Client: My target is a VOC domain-containing protein from Pseudomonadota, possibly just one domain of it. The site is a patch of strands and loops mixing charged and hydrophobic side chains.

The target sequence is: MNRFHVHLNVADLEAGIRFYSALFAAEPAVRKPDYAKWMLEDPRVNFAISNTGRAPGIDHLGIQVDAAAALAEFGRRLDAAGTTVVPEEAAICCYAHSDKLWIEDPQGTRWETFHTTGDATTYYAGEAACATDGAACTPHVAAMTPKPATPTASCCAPKSGCC

My starting nanobody is: QVQLVESGGGLVQAGGSLRLSCAASESISSFYRMGWFRQAPGPEREFVATIIWSDGRTYYRNSVKGRFTISRDNAKNTVYLQMNNMKPEDTAVYYCAAQIPYGPPLPSEYDYWGQGTQVTVSS

Predicted complex (target, then binder):
Amino acid sequence: MNRFHVHLNVADLEAGIRFYSALFAAEPAVRKPDYAKWMLEDPRVNFAISNTGRAPGIDHLGIQVDAAAALAEFGRRLDAAGTTVVPEEAAICCYAHSDKLWIEDPQGTRWETFHTTGDATTYYAGEAACATDGAACTPHVAAMTPKPATPTASCCAPKSGCC
Amino acid sequence: QVQLVESGGGLVQAGGSLRLSCAASESISSFYRMGWFRQAPGPEREFVATIIWSDGRTYYRNSVKGRFTISRDNAKNTVYLQMNNMKPEDTAVYYCAAQIPYGPPLPSEYDYWGQGTQVTVSS
């Protein structure tokens, strides 16, 4: 059963956690100093928020699949349609291991189709892992500074209140 | 201001090999990833290959997997694309690109682009 995925960048993680926990009537399934994730069944959504320095707003959308074969079918279908598909096998992002495909829609909205294969202890590959609960974590550092999100509001003028 | 200069393009017979180079004006160890894209007639640049600088992981478009290899040489500030068993569908302008802060590996997320080098595969 596929799950819809939303990943937001937020300026204040704790305020985001309070808001979305209330909205979803649920605590995050994953909570880290720079990241929180809800795995909801109704609606069936993988909802994540990050505070890693990227511009606040929707970072990307996605479809989480349950099997490698389902991911491969997405890749085949999108490639046949002439869409630029960028694979990342065995990726580490957002405290998870996954195989993923990245695509961009005609308006510049980023999409990720992915198959989560396990948990990870770091936000990105090559970061220092948090050793244990209660142990000091190495914060995400500027050496791999996140890219600010690109504005994609093609239907709206800036600050117009449209959408 | 980072400049990327591609070289090594040209004409090659089907089944042949060609090696592209992308020289950077600054150390490529400061980049999160570098990649090769290509454009034949059409609206979008097509993903070919990427390399993540920190751990050397590489990713390829399915149609080139097993035929193309991306690699790097830190001492020369250069990224390479070795293209083997080339086919007429590989004919395109090839672009090198660099992404400094991390982000999705999509073309819109790359900060710097080369001017492109023509590769033509004759049947």

Consultant: The structures and binding outcomes here are all computed, and no experiment supports them. Numbering is sequential along each chain, with no antibody scheme. Initially, the binder's Phe47 and Tyr59 cover the target's Val86 to Glu89, while its CDR3 loop lies over target Trp102 and Arg110.

Client: What happens on mutating the binder's proline 101 to glycine and glutamate 109 to aspartate?

Consultant: The pair is predicted to boost binding, so this becomes the parent sequence, the base for further mutations. In CDR3, Gly101 gives up proline's contacts with target Thr145, Pro146 and Lys147. The shorter Asp109 also leaves Lys147 but keeps salt bridges to target Arg54 and Arg110. Binder Tyr102 gains contact with target Tyr123, perhaps because glycine loosens the loop, though neither mutation is isolated.

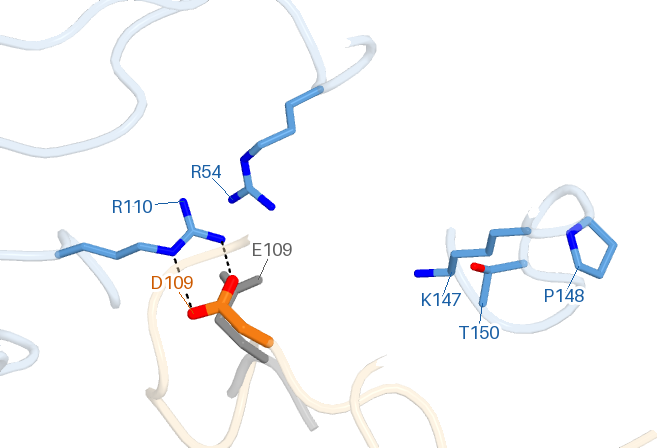
Glutamate 109 to aspartate, with the old side chain gray, the new one orange, and target residues including Arg54, Arg110 and Lys147 blue. Each close-up shows one of several predicted models, with close polar atoms joined by dashes; only those that persist from model to model count as bonds in the text.

Client: How about serine 54 to aspartate with proline 104 to valine?

Consultant: That is predicted to diminish binding, so the parent sequence stays. In CDR2, Asp54 loses serine's hydrogen bond to the backbone of target Ala125. Val104 rests against target Trp102 and Arg110 as proline does. Binder Asp109 gains a backbone hydrogen bond to target Lys147, but lost packing by binder Tyr32 and Tyr102 may outweigh it.

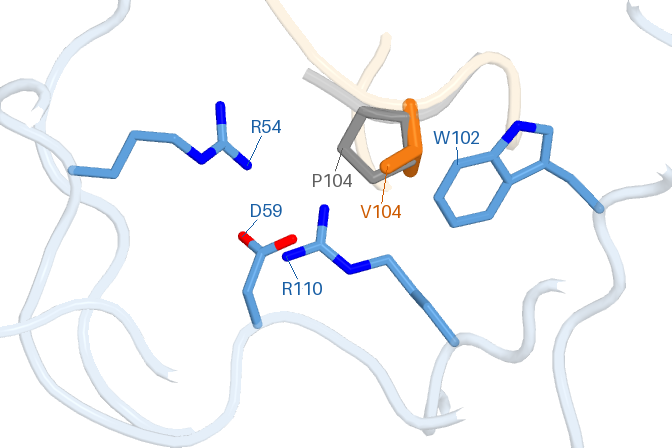
Proline 104 to valine, beside target Arg54, Asp59, Trp102 and Arg110.

Client: And tyrosine 32 to threonine with tyrosine 59 to arginine?

Consultant: These are predicted to diminish binding sharply and are dropped. In the parent sequence, CDR1's Tyr32 contacts target Tyr124 and Met144, while CDR2's Tyr59 lies along target Pro87 to Glu89 and hydrogen-bonds to the Glu89 backbone. The design has no reliable placement on the target, plausibly because two broad rings are gone.

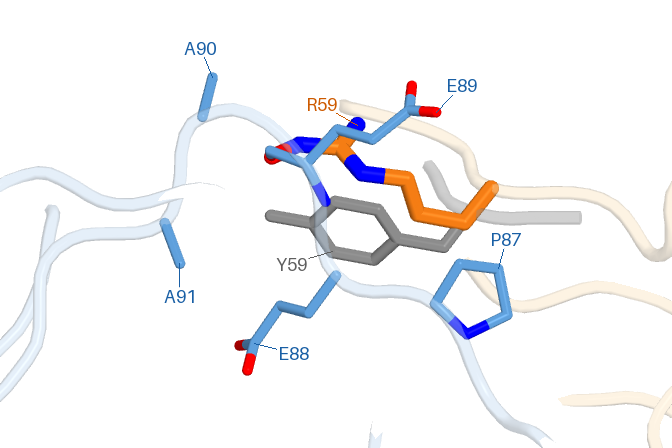
Tyrosine 59 to arginine, with target Pro87 through Ala91.

Client: What about tyrosine 102 to glycine, glycine 103 to histidine and proline 104 to threonine?

Consultant: Together they are predicted to boost binding, and they join the parent sequence. The binder shifts, and Gly102 exchanges tyrosine's packing on target Cys93, Tyr123 and Tyr124 for a backbone hydrogen bond to target Arg54. Where glycine only grazes Arg54, His103 sits against it and hydrogen-bonds to target Asp59. Thr104 keeps target Trp102 but leaves Arg110. The new polar contacts may compensate for binder Asp109 losing its Arg54 salt bridge.

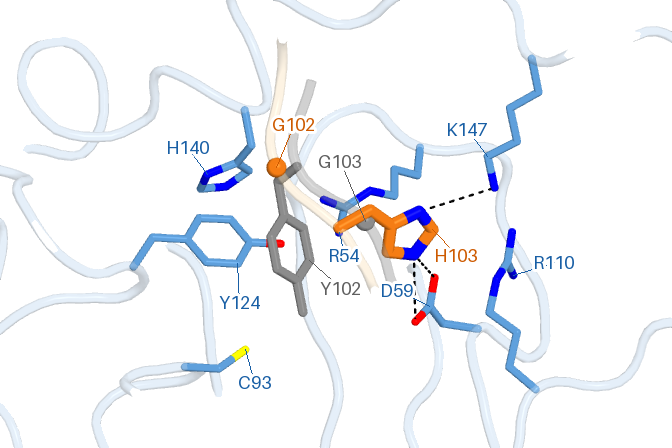
Tyrosine 102 to glycine and glycine 103 to histidine, near target Arg54, Asp59, Cys93 and Tyr124.

Client: Suppose the mutations are glycine 101 to asparagine, threonine 104 to proline, serine 108 to asparagine and tyrosine 110 to leucine?

Consultant: Predicted binding diminishes, and none is kept. Binder Asn101 reaches target Met144, Pro104 regains target Arg110, and Asn108 retains the hydrogen bond to target Glu104. Binder position 110 has no lasting contact either way. However, the binder moves and His103 loses target Asp59, which may cost more than the added packing returns.

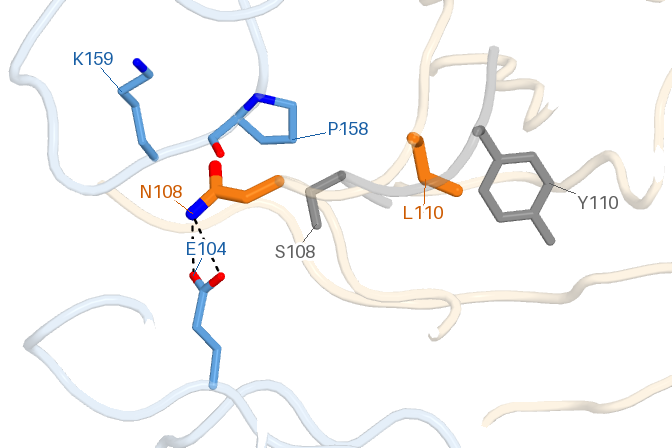
Serine 108 to asparagine and tyrosine 110 to leucine, with target Glu104, Pro158 and Lys159.

Client: What do serine 54 to alanine and arginine 57 to asparagine do?

Consultant: They leave predicted binding about the same, so the parent sequence stands. Either residue at binder position 54 merely brushes target Ala125 and Gly126. Asn57 loses arginine's hydrogen bond to the backbone of target Ala90, suggesting that this CDR2 contact is dispensable.

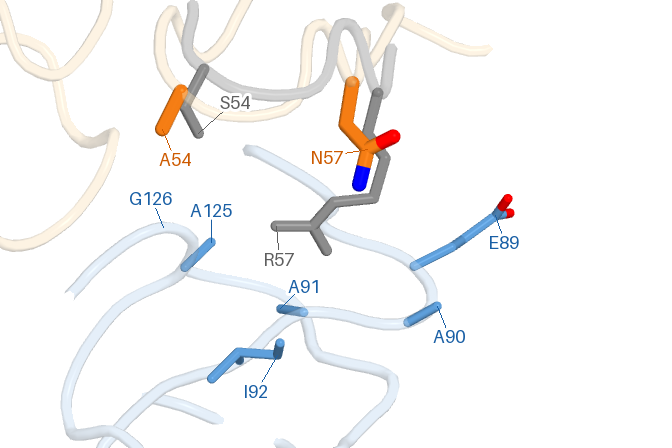
Arginine 57 to asparagine and serine 54 to alanine, near target Ala90, Ala125 and Gly126.

Client: And leucine 106 to alanine with aspartate 111 to glutamate?

Consultant: This design is predicted to diminish binding greatly and is set aside. No dependable complex emerges. In the parent sequence, Leu106 nestles against target Trp102, Ile103, Glu104 and Arg110, whereas binder Asp111 has no consistent partner. The likelier cause is therefore alanine being too small to fill leucine's place.

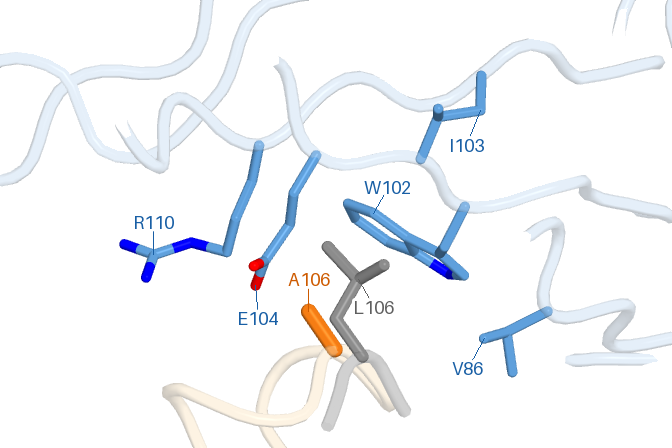
Leucine 106 to alanine, among target Val86, Trp102, Ile103, Glu104 and Arg110.

Client: How do tyrosine 32 to histidine, serine 54 to threonine, tyrosine 59 to leucine and proline 105 to threonine fare?

Consultant: They are predicted to diminish binding severely, so the parent sequence holds. With no trustworthy placement, only the old contacts offer clues. Binder Tyr32 meets target Tyr124, Tyr59 covers target Pro87 to Glu89, and Pro105 fits against target Val86, Glu88 and Trp102, while Ser54 is marginal. Three packing positions change at once, so the blame cannot be divided.

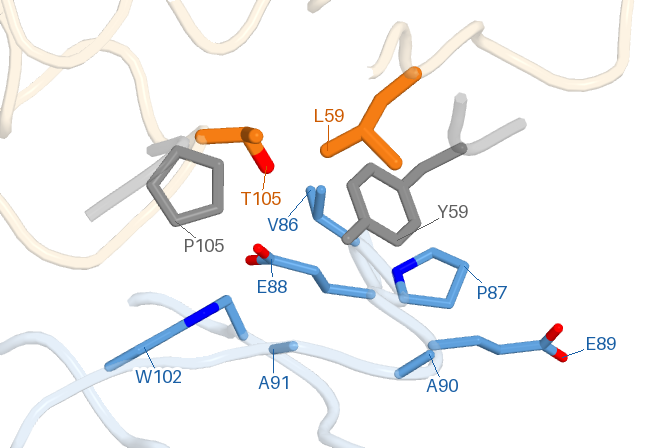
Tyrosine 59 to leucine and proline 105 to threonine, with target Val86 through Ala91 and Trp102.

Client: What about tyrosine 59 to methionine, isoleucine 100 to tyrosine and aspartate 109 to proline?

Consultant: Predicted binding diminishes steeply, and the design is discarded. Its position on the target is unresolved. Methionine lacks the ring and hydroxyl of binder Tyr59, and proline cannot reproduce Asp109's salt bridge to target Arg110. Either loss could matter, as could added bulk at binder Ile100, which only skims target Ala143.

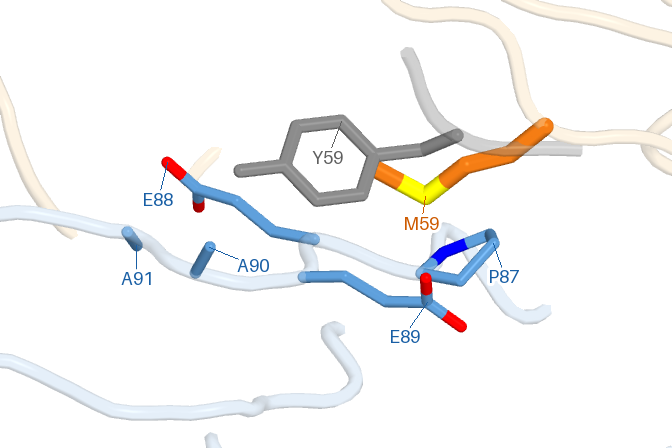
Tyrosine 59 to methionine, alongside target Pro87 through Ala91.

Client: And aspartate 55 to arginine with tyrosine 110 to tryptophan?

Consultant: The two are predicted to diminish binding and are not carried forward. In CDR2, Arg55 leans on target Gly126, where aspartate hardly reaches target Ala125. Binder Trp110, like tyrosine, finds no stable contact. The binder shifts and its Tyr32 loses target Tyr124, a possible reason for the decline.

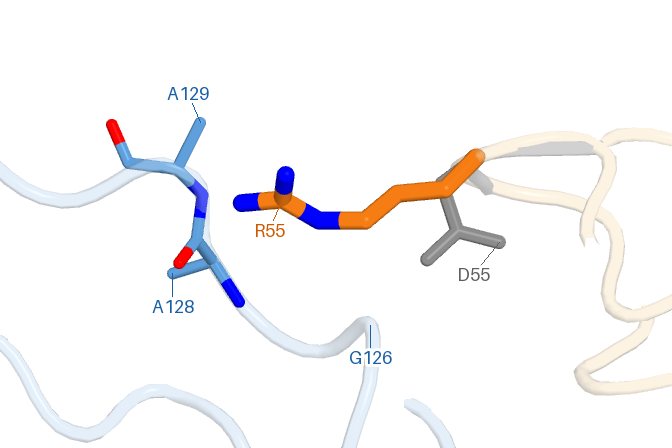
Aspartate 55 to arginine, with the old binder overlaid on the new pose, near target Gly126, Ala128 and Ala129.

Client: What comes of isoleucine 52 to arginine and serine 108 to arginine?

Consultant: This design is predicted to boost binding and becomes the parent sequence. Unlike isoleucine, CDR2's Arg52 reaches the target, hydrogen-bonding to its Ala90 backbone and touching Ala125. Arg108 replaces serine's hydrogen bond to target Glu104 with a salt bridge and bonds to the target's Gly108 backbone, despite lying against the similarly charged target Arg110. Longer reach probably helps, but the binder also resettles: Tyr32 and Asn62 gain hydrogen bonds, Arg57 loses one, and Lys65 loses its salt bridge.

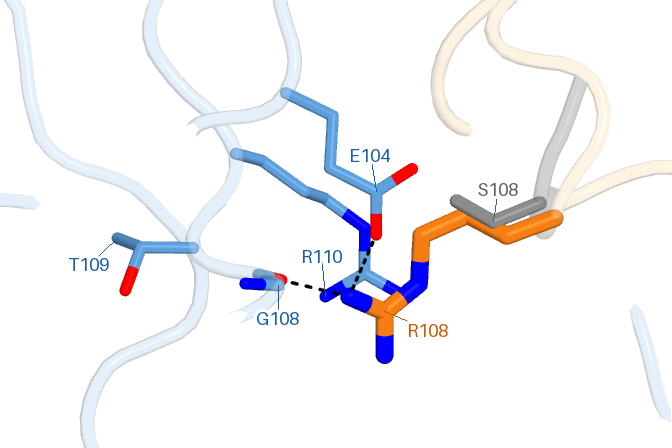
Serine 108 to arginine, with target Glu104, Gly108, Thr109 and Arg110.

Client: How about arginine 57 to valine, glycine 101 to tyrosine, proline 105 to arginine and tyrosine 112 to histidine?

Consultant: The set is predicted to diminish binding drastically and is dropped. No convincing arrangement appears. In the parent sequence, Arg57 contacts target Ala90, and Gly101 and Tyr112 touch little or nothing. Replacing compact Pro105 with a long, charged residue beside target Val86 and Trp102 is a plausible but unproven cause.

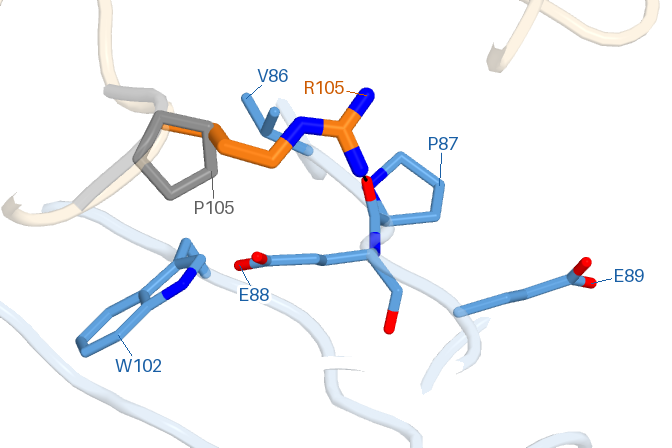
Proline 105 to arginine, facing target Val86 through Glu89 and Trp102.

Client: And arginine 52 to methionine, leucine 106 to glutamine and arginine 108 to tryptophan?

Consultant: Binding is predicted to diminish sharply, leaving the parent sequence in place. The new contacts are too uncertain to describe. Chemically, Met52 cannot donate arginine's hydrogen bond to target Ala90, Trp108 cannot form a salt bridge with target Glu104, and Gln106 brings a polar group to leucine's place beside target Trp102. All three may contribute.

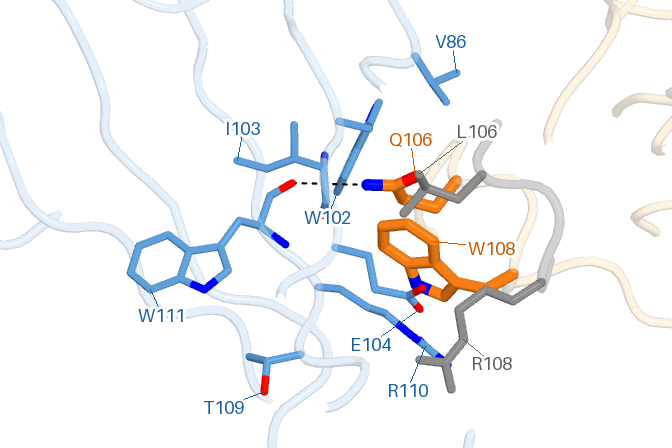
Arginine 108 to tryptophan and leucine 106 to glutamine, near target Trp102, Ile103, Glu104 and Arg110.

Client: What follows from arginine 57 to leucine, isoleucine 100 to threonine, arginine 108 to lysine and tyrosine 112 to alanine?

Consultant: They are predicted to diminish binding and are not retained. Binder Lys108 preserves arginine's interactions, while Thr100 and Ala112 have no persistent contacts. Leu57 only brushes target Glu89 and Ala90, and as the binder moves, Tyr32 loses its hydrogen bond to target Ala125. Those losses may explain more than the lysine does.

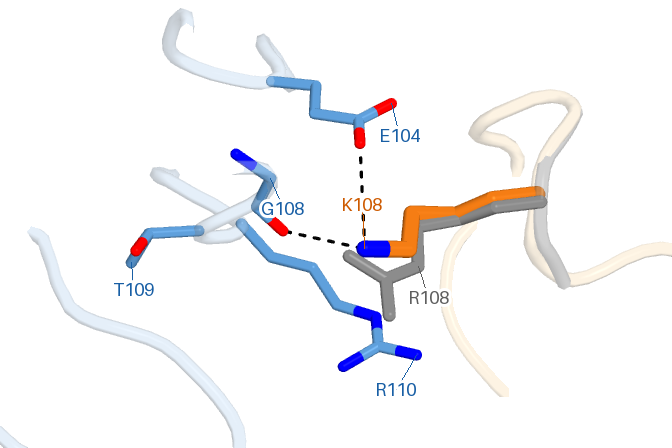
Arginine 108 to lysine, beside target Glu104, Gly108, Thr109 and Arg110.

Client: And tryptophan 53 to threonine, arginine 57 to phenylalanine, tyrosine 59 to tryptophan and isoleucine 100 to glycine?

Consultant: These are predicted to boost binding and enter the parent sequence. Phe57 spreads over target Glu89 as well as Ala90. Trp59 keeps tyrosine's packing along target Pro87 to Glu89 and the bond to the Glu89 backbone. Flat rings seem to suit this stretch. Binder Thr53 and Gly100 make no regular contact, but the pose changes, so they could act indirectly.

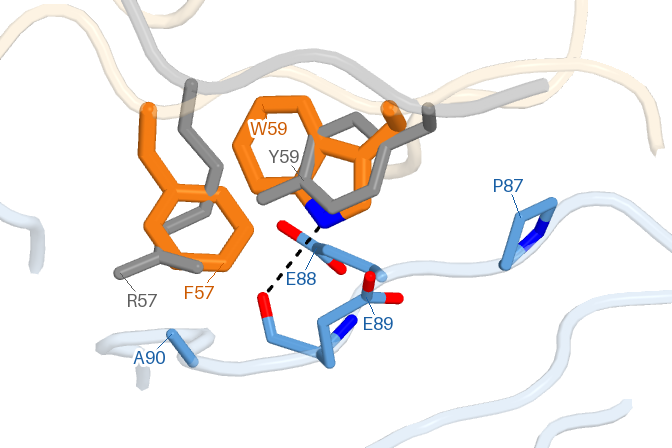
Tyrosine 59 to tryptophan and arginine 57 to phenylalanine, along target Pro87 through Ala90.

Client: Which design is best overall?

Consultant: That one, which is predicted to boost binding greatly over the start and has a confidently modelled interface. It carries Arg52, Thr53, Phe57 and Trp59 in CDR2, and Gly100, Gly101, Gly102, His103, Thr104, Arg108 and Asp109 in CDR3.

Its sequence is: QVQLVESGGGLVQAGGSLRLSCAASESISSFYRMGWFRQAPGPEREFVATIRTSDGFTWYRNSVKGRFTISRDNAKNTVYLQMNNMKPEDTAVYYCAAQGGGHTPLPRDYDYWGQGTQVTVSS

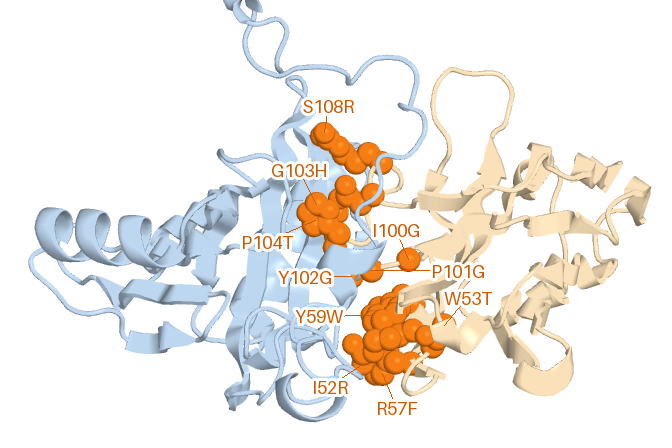
The whole final complex, target pale blue and binder pale orange, with side chains that differ from the start as orange spheres.

Client: So what does this target want from a binder?

Consultant: The predictions favor a nonpolar center, with binder Phe47, Pro105 and Leu106 covering the target's Val86 and Trp102 patch. They also favor aromatic rings nearby: Tyr32 against target Tyr124, and Phe57 plus a hydrogen-bonding ring at position 59 along target Pro87 to Ala90.

Around these, they favor matched polar partners: binder Arg33 and Arg108 for target Glu88 and Glu104, binder Asp109 for target Arg110, binder His103 for target Asp59, and binder Arg52 for the target's Ala90 backbone. Glycines are accommodated at binder positions 100 to 102.

They argue against nonaromatic residues at binder position 59, polar or charged replacements for Pro105, and small or polar ones for Leu106. Those mutations always come with others, so the warnings are inferences, but every design carrying one shows a large drop in predicted binding.